Engineer: Let's start with one glutamate on an acidic helix of the target, because several residues of the starting binder crowd around it. The target is a KOW domain-containing protein from a Poribacteria bacterium, and the binder is a nanobody. Numbering simply runs along each chain.

Target: MTEQSRLSIGDEVLIITGADDENTGVLVGSNEDTVNERMLYTVKIENRLWVGPANRVFSTGTTAEDARELLREYEAKQSDELLVQQAQREEEERRLTEAEDVEEAEPTEE
Starting binder: QVQLVESGGGLVQAEGSLRLSCLVSGDDVDLLIAGWYRQAPGKQREFVARIYYTGRIYYADSVRGRFTISKDNSKKTLYLQMGSLQPEDTAVYYCRLLDFNNYWGQGTQVTVSS

The two are predicted to dock like this:
Amino acid sequence: MTEQSRLSIGDEVLIITGADDENTGVLVGSNEDTVNERMLYTVKIENRLWVGPANRVFSTGTTAEDARELLREYEAKQSDELLVQQAQREEEERRLTEAEDVEEAEPTEE
Amino acid sequence: QVQLVESGGGLVQAEGSLRLSCLVSGDDVDLLIAGWYRQAPGKQREFVARIYYTGRIYYADSVRGRFTISKDNSKKTLYLQMGSLQPEDTAVYYCRLLDFNNYWGQGTQVTVSS
Repeated sequence: MTEQSRLSIGDEVLIITGADDENTGVLVGSNEDTVNERMLYTVKIENRLWVGPANRVFSTGTTAEDARELLREYEAKQSDELLVQQAQREEEERRLTEAEDVEEAEPTEE
Repeated sequence: QVQLVESGGGLVQAEGSLRLSCLVSGDDVDLLIAGWYRQAPGKQREFVARIYYTGRIYYADSVRGRFTISKDNSKKTLYLQMGSLQPEDTAVYYCRLLDFNNYWGQGTQVTVSS
């Protein structure tokens, strides 16, 4: 039976920095970006630090080609989730509008 | 912790069929890219089939038309339906899940007798 943990501080990782740009480094930190509701990772690359979204950081068992495919599939899933959220908001707004009482105006005798 | 548990392997005669299953357990794991690989004795592990969140499917040429990969997202289970099995399909079959951490199962033995 093989149990496998998620990335940990000290792990060597692959990062996807651009369409044809990737690097290998060591995961040295993480923090939550509550404004954008995402995790950020800090990766040491030789003598420099890279900080970026967690969805661009992968185990070194993952090739750069596979990592890029994974990023695309993740983005597709995010797009689907946003469409579902939008549809849910529109349905709730419709329900609230239909549930509103319409105050009946008193007729004016004209 | 993520854990992949394979089942469905065994001994089968040539031209027979088997269905492999891979149950994925763990919080916050999606089946974004998942697949099957196999390793025959004395050989390197080789790609068999892969399925994507978007529904794209790829097969190795040696199994195309005989094997079918599928998944059930609600059960977090990956499947491989193997038909027209030949002795050359004898191997340990591994499921693989790509979810930023590159997870593997422990493998299940498939033995096809002639």

Analyst: That glutamate is Glu73. The binder's CDR1 and CDR2 lie along its helix, while CDR3 reaches Leu70, Tyr74 and the nearby loops around Asn55 and Phe58. Nothing here is measured in a lab: the structures are modelled, and each effect is judged by how well a prediction model rates the interface.

Engineer: Trial 1 makes two mutations, glycine in place of Tyr53 and glutamate in place of Asn102. Tyr53, in CDR2, packs on the target's Ala76, Lys77 and Asp80, hydrogen-bonds to Asp80, and uses its backbone to bond Glu73. Asn102, in CDR3, only grazes the target. What happens?

Analyst: The pair scores far below the start, which stays the current lead. The model no longer places either residue reliably. Glycine has no side chain to replace the tyrosine's contacts, a likely part of the loss, though the trial can't separate the two mutations.

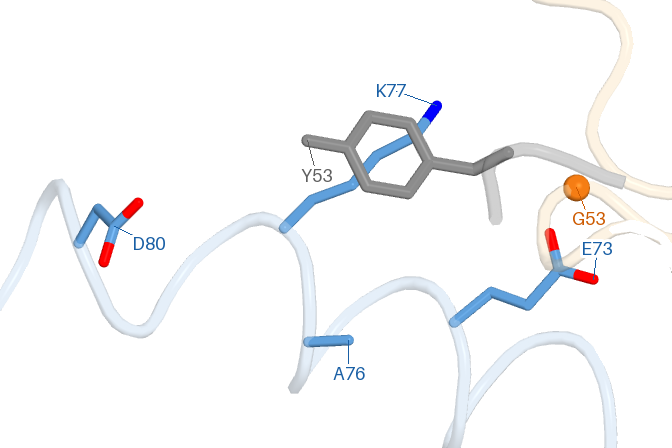
Glycine in place of Tyr53 (old side chain gray, new residue orange), with the target's Glu73, Ala76, Lys77 and Asp80 in blue. The close-ups each come from a single predicted structure, whose polar contacts are dashed; the description keeps to bonds found in a majority of the models.

Engineer: Trial 2 puts leucine in place of Asp30 and phenylalanine in place of Tyr52. Asp30, in CDR1, packs on the target's Lys77 and forms a salt bridge with it. Tyr52, in CDR2, packs on Glu69 and Glu73. Does giving up that salt bridge matter?

Analyst: The double mutant outperforms the start in silico and becomes the current lead. Leu30 packs on Tyr74 and Lys77, and Phe52 keeps both glutamate contacts. Perhaps the greasy contact with Tyr74 repays the lost charge pair, but neither mutation is tested alone.

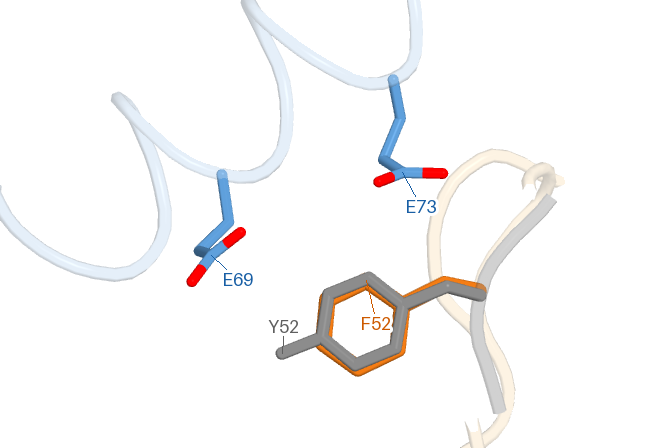
Phenylalanine in place of Tyr52, beside the target's Glu69 and Glu73.

Engineer: Trial 3 has phenylalanine in place of Leu32, asparagine in place of Phe52 and lysine in place of Tyr103. Leu32, in CDR1, packs on the target's Leu70, Glu73 and Tyr74; Phe52 on Glu69 and Glu73; Tyr103, in CDR3, on Gln4.

Analyst: Together they are computed to be strongly unfavorable, so the lead stands. None of the three new residues gets a dependable position. Asparagine is smaller and more polar than phenylalanine, which may cost packing at 52.

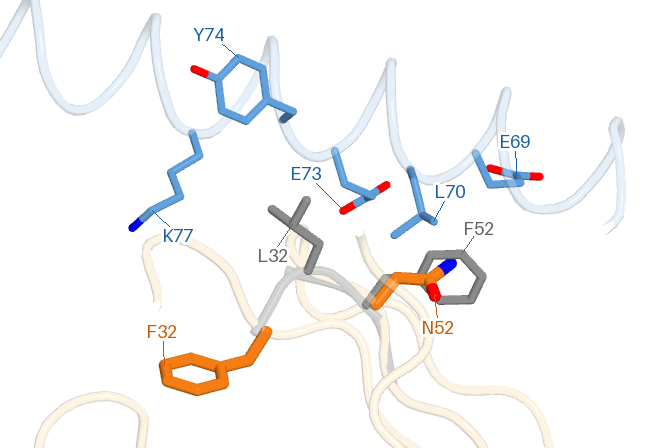
Phenylalanine in place of Leu32 and asparagine in place of Phe52, laid onto the earlier design's pose near the target's Glu69, Leu70, Glu73, Tyr74 and Lys77.

Engineer: Trial 4 tries glycine in place of Leu32 and tyrosine in place of Phe100. Leu32 still packs on Leu70, Glu73 and Tyr74. Phe100, in CDR3, packs on the target's Asn55, Phe58 and Tyr74, and its backbone bonds that of Ser59.

Analyst: This variant is predicted to bind much more weakly, and the lead is unchanged. The modelled contacts are too uncertain to read. Glycine removes all of leucine's greasy surface, a plausible contributor; tyrosine's share is unknown.

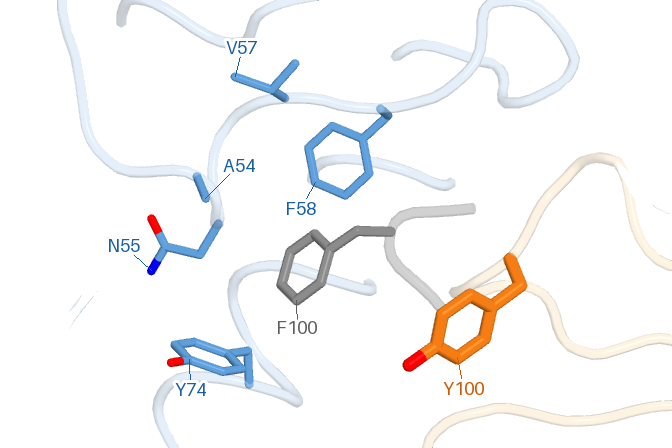
Tyrosine in place of Phe100, laid onto the earlier design's pose near the target's Ala54, Asn55, Val57, Phe58 and Tyr74.

Engineer: Trial 5 combines phenylalanine in place of Leu32, proline in place of Phe52 and leucine in place of Asn101. The first two positions pack on the helix as before, and Asn101, in CDR3, lies loosely near the target's Ser5, Arg6, Leu7 and Ser59.

Analyst: Far below the lead, which is kept. No trustworthy contacts replace the old ones. Proline lacks an aromatic ring and stiffens the backbone, so position 52 may suffer, but the three effects remain tangled.

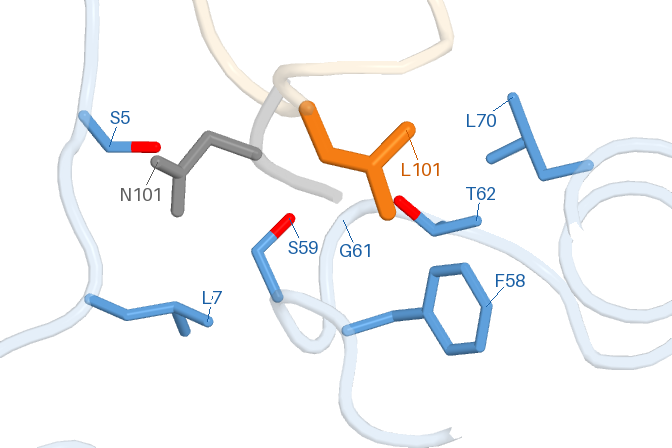
Leucine in place of Asn101, laid onto the earlier design's pose near the target's Ser5, Leu7, Phe58, Ser59, Gly61, Thr62 and Leu70.

Engineer: In trial 6, tyrosine stands in place of both Thr54 and Phe100. Thr54, in CDR2, packs on the target's Glu73 and hydrogen-bonds to it through both side chain and backbone. Phe100 has the same aromatic neighbors as before.

Analyst: The model again rates the result much lower, and the lead holds. It can't settle where either tyrosine goes. Tyrosine is far bulkier than threonine, so crowding beside Glu73 is one possible reason.

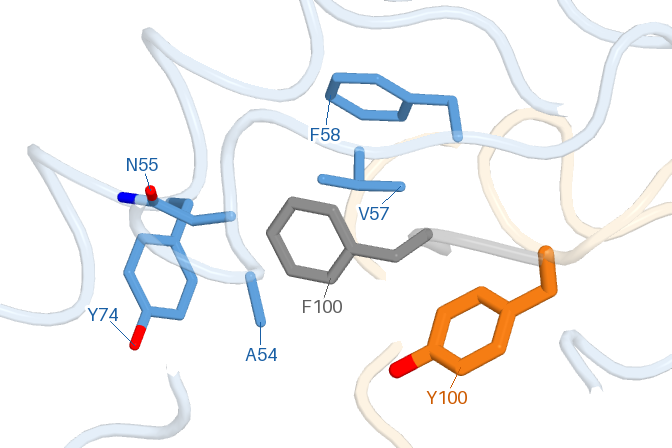
Tyrosine in place of Phe100, laid onto the earlier design's pose near the target's Ala54, Asn55, Val57, Phe58 and Tyr74.

Engineer: Trial 7 has lysine in place of Tyr58, asparagine in place of Asp99 and tryptophan in place of Phe100. Tyr58, in CDR2, has no steady contact; Asp99, in CDR3, brushes the target's Phe58 and Leu70; Phe100 packs on Asn55, Phe58 and Tyr74.

Analyst: The trio scores above the lead and replaces it. Lys58 forms a salt bridge with Glu69. Trp100 keeps the packing and adds a side-chain hydrogen bond to Asn55's backbone, while Asn99 barely meets Leu70. Leu30 loses its Tyr74 contact. New charge pairing and a larger aromatic surface could both help; their shares are unresolved.

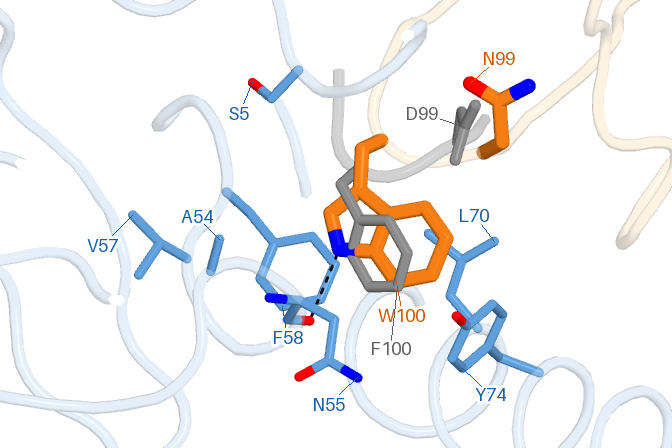
Tryptophan in place of Phe100 and asparagine in place of Asp99, near the target's Ser5, Ala54, Asn55, Val57, Phe58, Leu70 and Tyr74.

Engineer: Trial 8 puts leucine in place of Ala34 and asparagine in place of Arg96. Ala34, in CDR1, has no steady target contact, and Arg96, in CDR3, just reaches Asp66. Can such quiet positions matter?

Analyst: They can: the pair is computed to be favorable and becomes the current lead. Neither new residue touches the target steadily. Elsewhere, Leu30's backbone bonds Glu3, Tyr53 packs on Glu73, and Arg56 pairs with Glu69, while Arg50 loses its own Glu69 salt bridge and Asn101 its packing on Ser5. The contacts don't show how the mutations cause this.

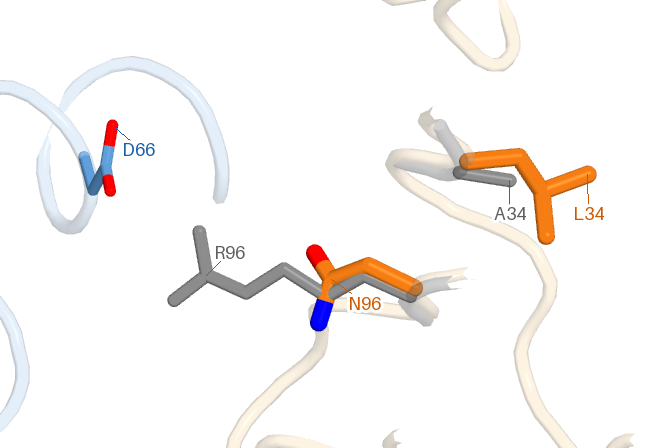
Asparagine in place of Arg96 and leucine in place of Ala34, near the target's Asp66.

Engineer: Trial 9 uses isoleucine in place of both Asp28 and Leu98. Asp28, in CDR1, skims the target's Glu3; Leu98, in CDR3, packs on Asp66 and Leu70.

Analyst: This one underperforms the lead in silico, plainly but without collapsing, so the lead remains. Ile28 packs on Glu3 and Leu30 regains Tyr74, yet Ile98 keeps only Leu70, and Tyr103 loses a hydrogen bond to Glu3. Isoleucine's different shape may fit less well at 98, though Ile28 could also be to blame.

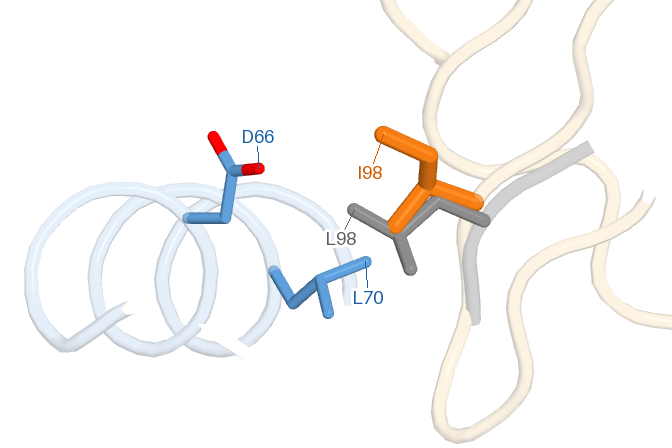
Isoleucine in place of Leu98, near the target's Asp66 and Leu70.

Engineer: Trial 10 swaps among greasy residues: leucine in place of Ile33 and isoleucine in place of Phe52. Ile33, in CDR1, packs on the target's Glu69 and Leu70, and Phe52 on Glu69 and Glu73.

Analyst: Even so, it is predicted to bind far more weakly, and the lead stays. The new side chains have no reliable placement. Isoleucine is greasy but not aromatic, which may be what position 52 misses.

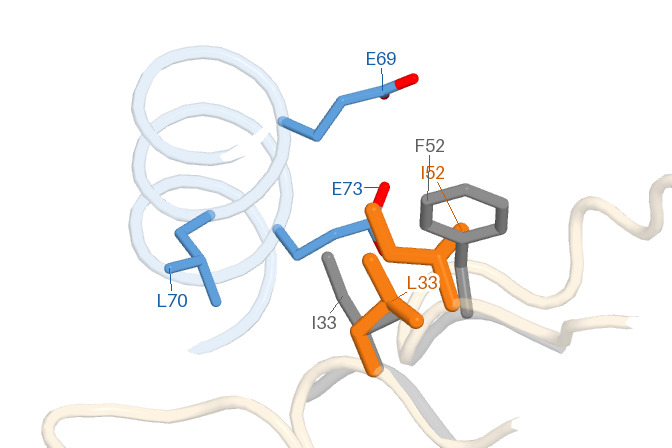
Isoleucine in place of Phe52 and leucine in place of Ile33, laid onto the earlier design's pose near the target's Glu69, Leu70 and Glu73.

Engineer: Trial 11 brings tyrosine in place of Asp28, isoleucine in place of Leu32 and phenylalanine in place of Arg50. Asp28 skims Glu3, Leu32 packs on Leu70, Glu73 and Tyr74, and Arg50, in CDR2, forms a salt bridge with the target's Asp66.

Analyst: A large drop; nothing carries forward. The altered interface can't be read with confidence. Phenylalanine has no charge to pair with Asp66, a likely cost among three mutations.

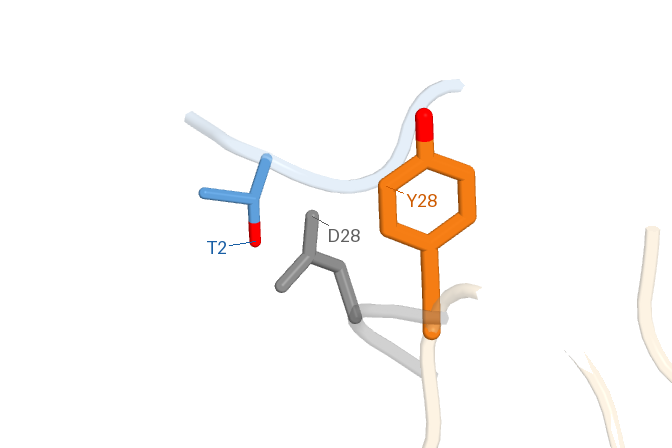
Tyrosine in place of Asp28, laid onto the earlier design's pose near the target's Thr2.

Engineer: Trial 12 has asparagine in place of Ile33 and phenylalanine in place of Arg56. Ile33 packs on Glu69 and Leu70. Arg56, in CDR2, makes salt bridges with the target's Glu69 and Glu73, and packs on Arg72 despite the like charge.

Analyst: The pair is computed to be heavily unfavorable, leaving the lead in place. No firm new contacts emerge. Losing arginine's positive charge beside two glutamates probably hurts, but asparagine at 33 may too.

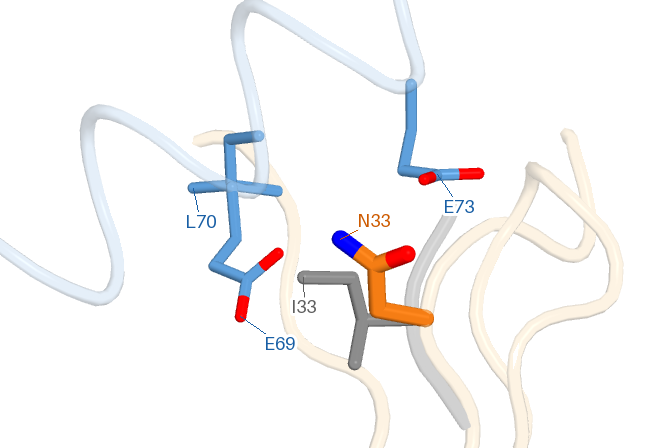
Asparagine in place of Ile33, laid onto the earlier design's pose near the target's Glu69, Leu70 and Glu73.

Engineer: Trial 13 sets glycine in place of Leu32, tyrosine in place of Arg56 and aspartate in place of Asn101. Leu32 and Arg56 hold the helix as described, and Asn101's side chain now hydrogen-bonds to the backbone of the target's Gln4 and Arg6.

Analyst: It scores far below the lead, which survives. The model is unsure of all three replacements. Tyrosine, like phenylalanine before it, can't supply Arg56's charge; that is one candidate cause, not a proven one.

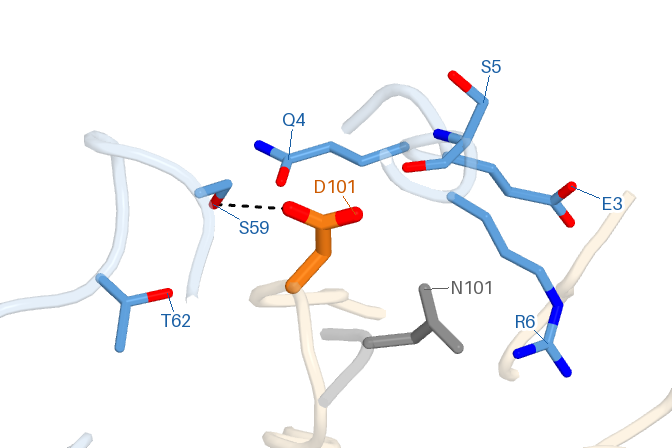
Aspartate in place of Asn101, near the target's Glu3, Gln4, Ser5, Arg6, Ser59 and Thr62.

Engineer: Trial 14 places arginine for Leu32, lysine for Ile33 and glutamine for Tyr53. The helix is acidic, so might extra positive charge suit it? Leu32 and Ile33 both pack on Leu70, and Tyr53 spans Glu73 to Asp80.

Analyst: In silico it underperforms badly, and the lead is retained. No new salt bridge can be claimed, since the poses are unreliable. Charged groups probably sit poorly against greasy Leu70, even with acids nearby.

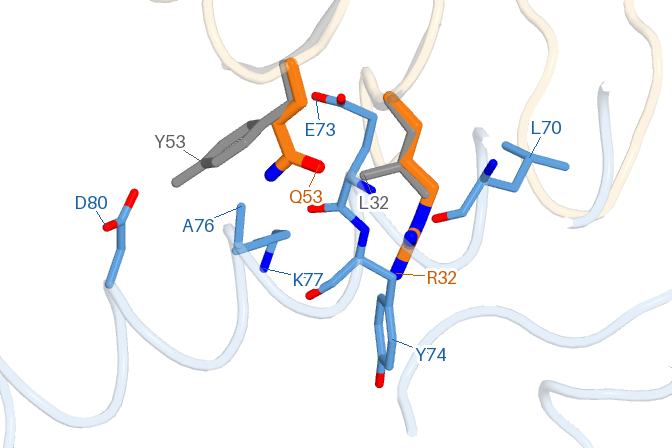
Arginine in place of Leu32 and glutamine in place of Tyr53, laid onto the earlier design's pose near the target's Leu70, Glu73, Tyr74, Ala76, Lys77 and Asp80.

Engineer: Trial 15 tests methionine in place of Tyr53 and asparagine in place of Thr54. Tyr53 packs from Glu73 to Asp80 and hydrogen-bonds to Asp80; Thr54 packs on and bonds Glu73.

Analyst: Binding is predicted to be much weaker, with no change of lead. Neither residue is placed convincingly. Methionine has bulk but no hydroxyl to bond Asp80, which may explain part of the fall.

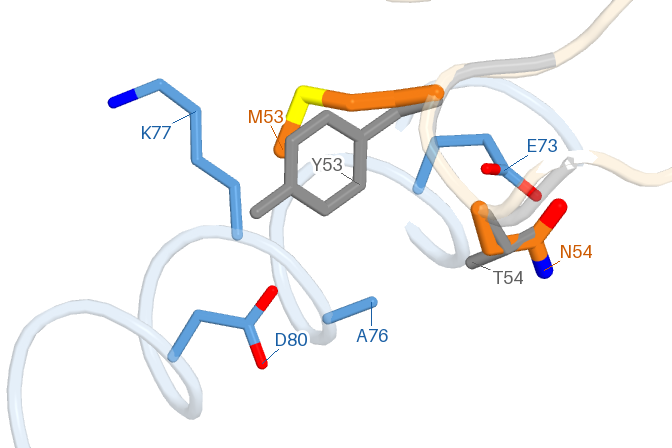
Methionine in place of Tyr53 and asparagine in place of Thr54, laid onto the earlier design's pose near the target's Glu73, Ala76, Lys77 and Asp80.

Engineer: Trial 16 has lysine in place of Leu30 and leucine in place of Arg50. Leu30 packs on the target's Glu3 and Lys77, with a backbone bond to Glu3; Arg50 pairs with Asp66.

Analyst: The result is again far worse than the lead, which stays. The contacts dissolve into uncertainty. Leucine can't replace Arg50's charge, and lysine at 30 may add repulsion near Lys77; the trial can't weigh one against the other.

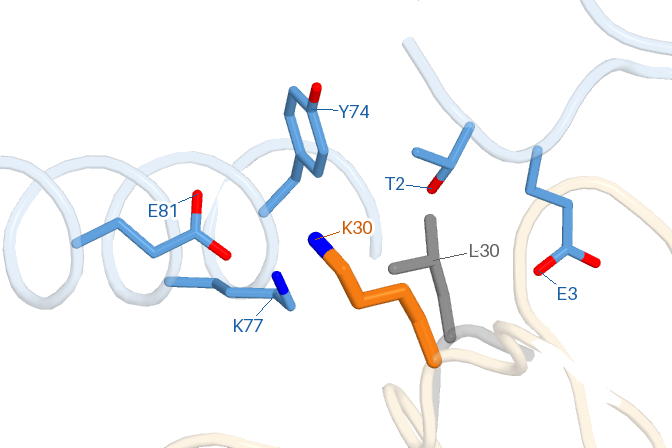
Lysine in place of Leu30, laid onto the earlier design's pose near the target's Thr2, Glu3, Tyr74, Lys77 and Glu81.

Engineer: Trial 17 offers histidine in place of Arg50 and leucine in place of Asn101. Arg50 still pairs with Asp66, and Asn101's side chain bonds the backbone of Gln4 and Arg6.

Analyst: Also strongly unfavorable by computation, so the lead is untouched. No dependable pose supports either newcomer. Leucine's side chain can't hydrogen-bond as asparagine's does, and histidine is a weaker positive charge than arginine; either could contribute.

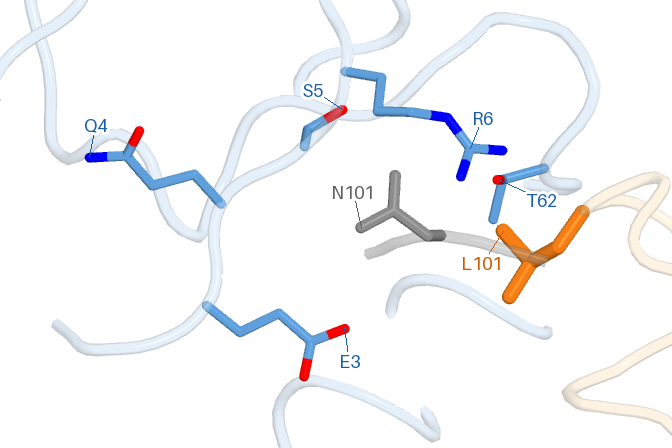
Leucine in place of Asn101, laid onto the earlier design's pose near the target's Glu3, Gln4, Ser5, Arg6 and Thr62.

Engineer: Which design ends up best overall?

Analyst: The one from trial 8, carrying the mutations of trials 2, 7 and 8. It is predicted to bind far more tightly than the start, though its modelled interface is only moderately confident.

Final binder: QVQLVESGGGLVQAEGSLRLSCLVSGDDVLLLILGWYRQAPGKQREFVARIFYTGRIKYADSVRGRFTISKDNSKKTLYLQMGSLQPEDTAVYYCNLLNWNNYWGQGTQVTVSS

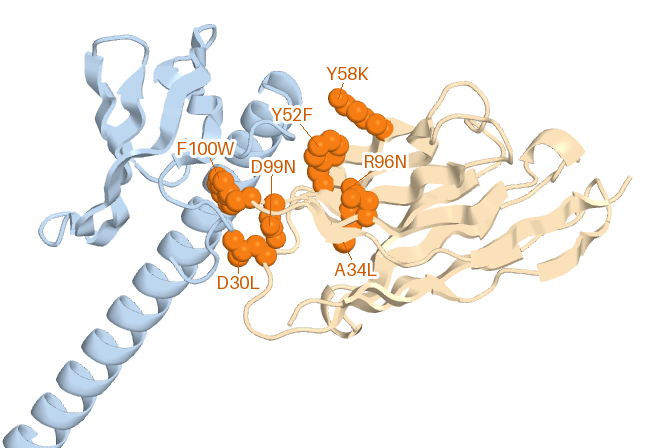
The whole final complex, target pale blue and binder pale orange, with side chains that differ from the start as orange spheres.

Engineer: So what does this target want from a binder?

Analyst: The predictions favor a greasy core edged with positive charge. Leu32 and Ile33 cover Leu70, and every replacement tried there falls within a losing combination. Position 52 favors an aromatic ring: phenylalanine sits in an improved design, while asparagine, proline and isoleucine do not. Tyr53 and Thr54 are best kept for their contacts with Glu73 and, from Tyr53, Asp80.

Around that core, arginine at 50 and 56 and lysine at 58 answer the acids Asp66, Glu69 and Glu73. In CDR3, the predictions favor leucine at 98, tryptophan at 100 to meet Asn55, Phe58 and Tyr74, and asparagine at 101 to bond the loop backbone. Leucine at 30 also belongs to the best design.

What to avoid is charge against Leu70, uncharged replacements for the arginines, and lost side chains in the core. Since every trial combines mutations, these are leanings to test one at a time, not settled rules.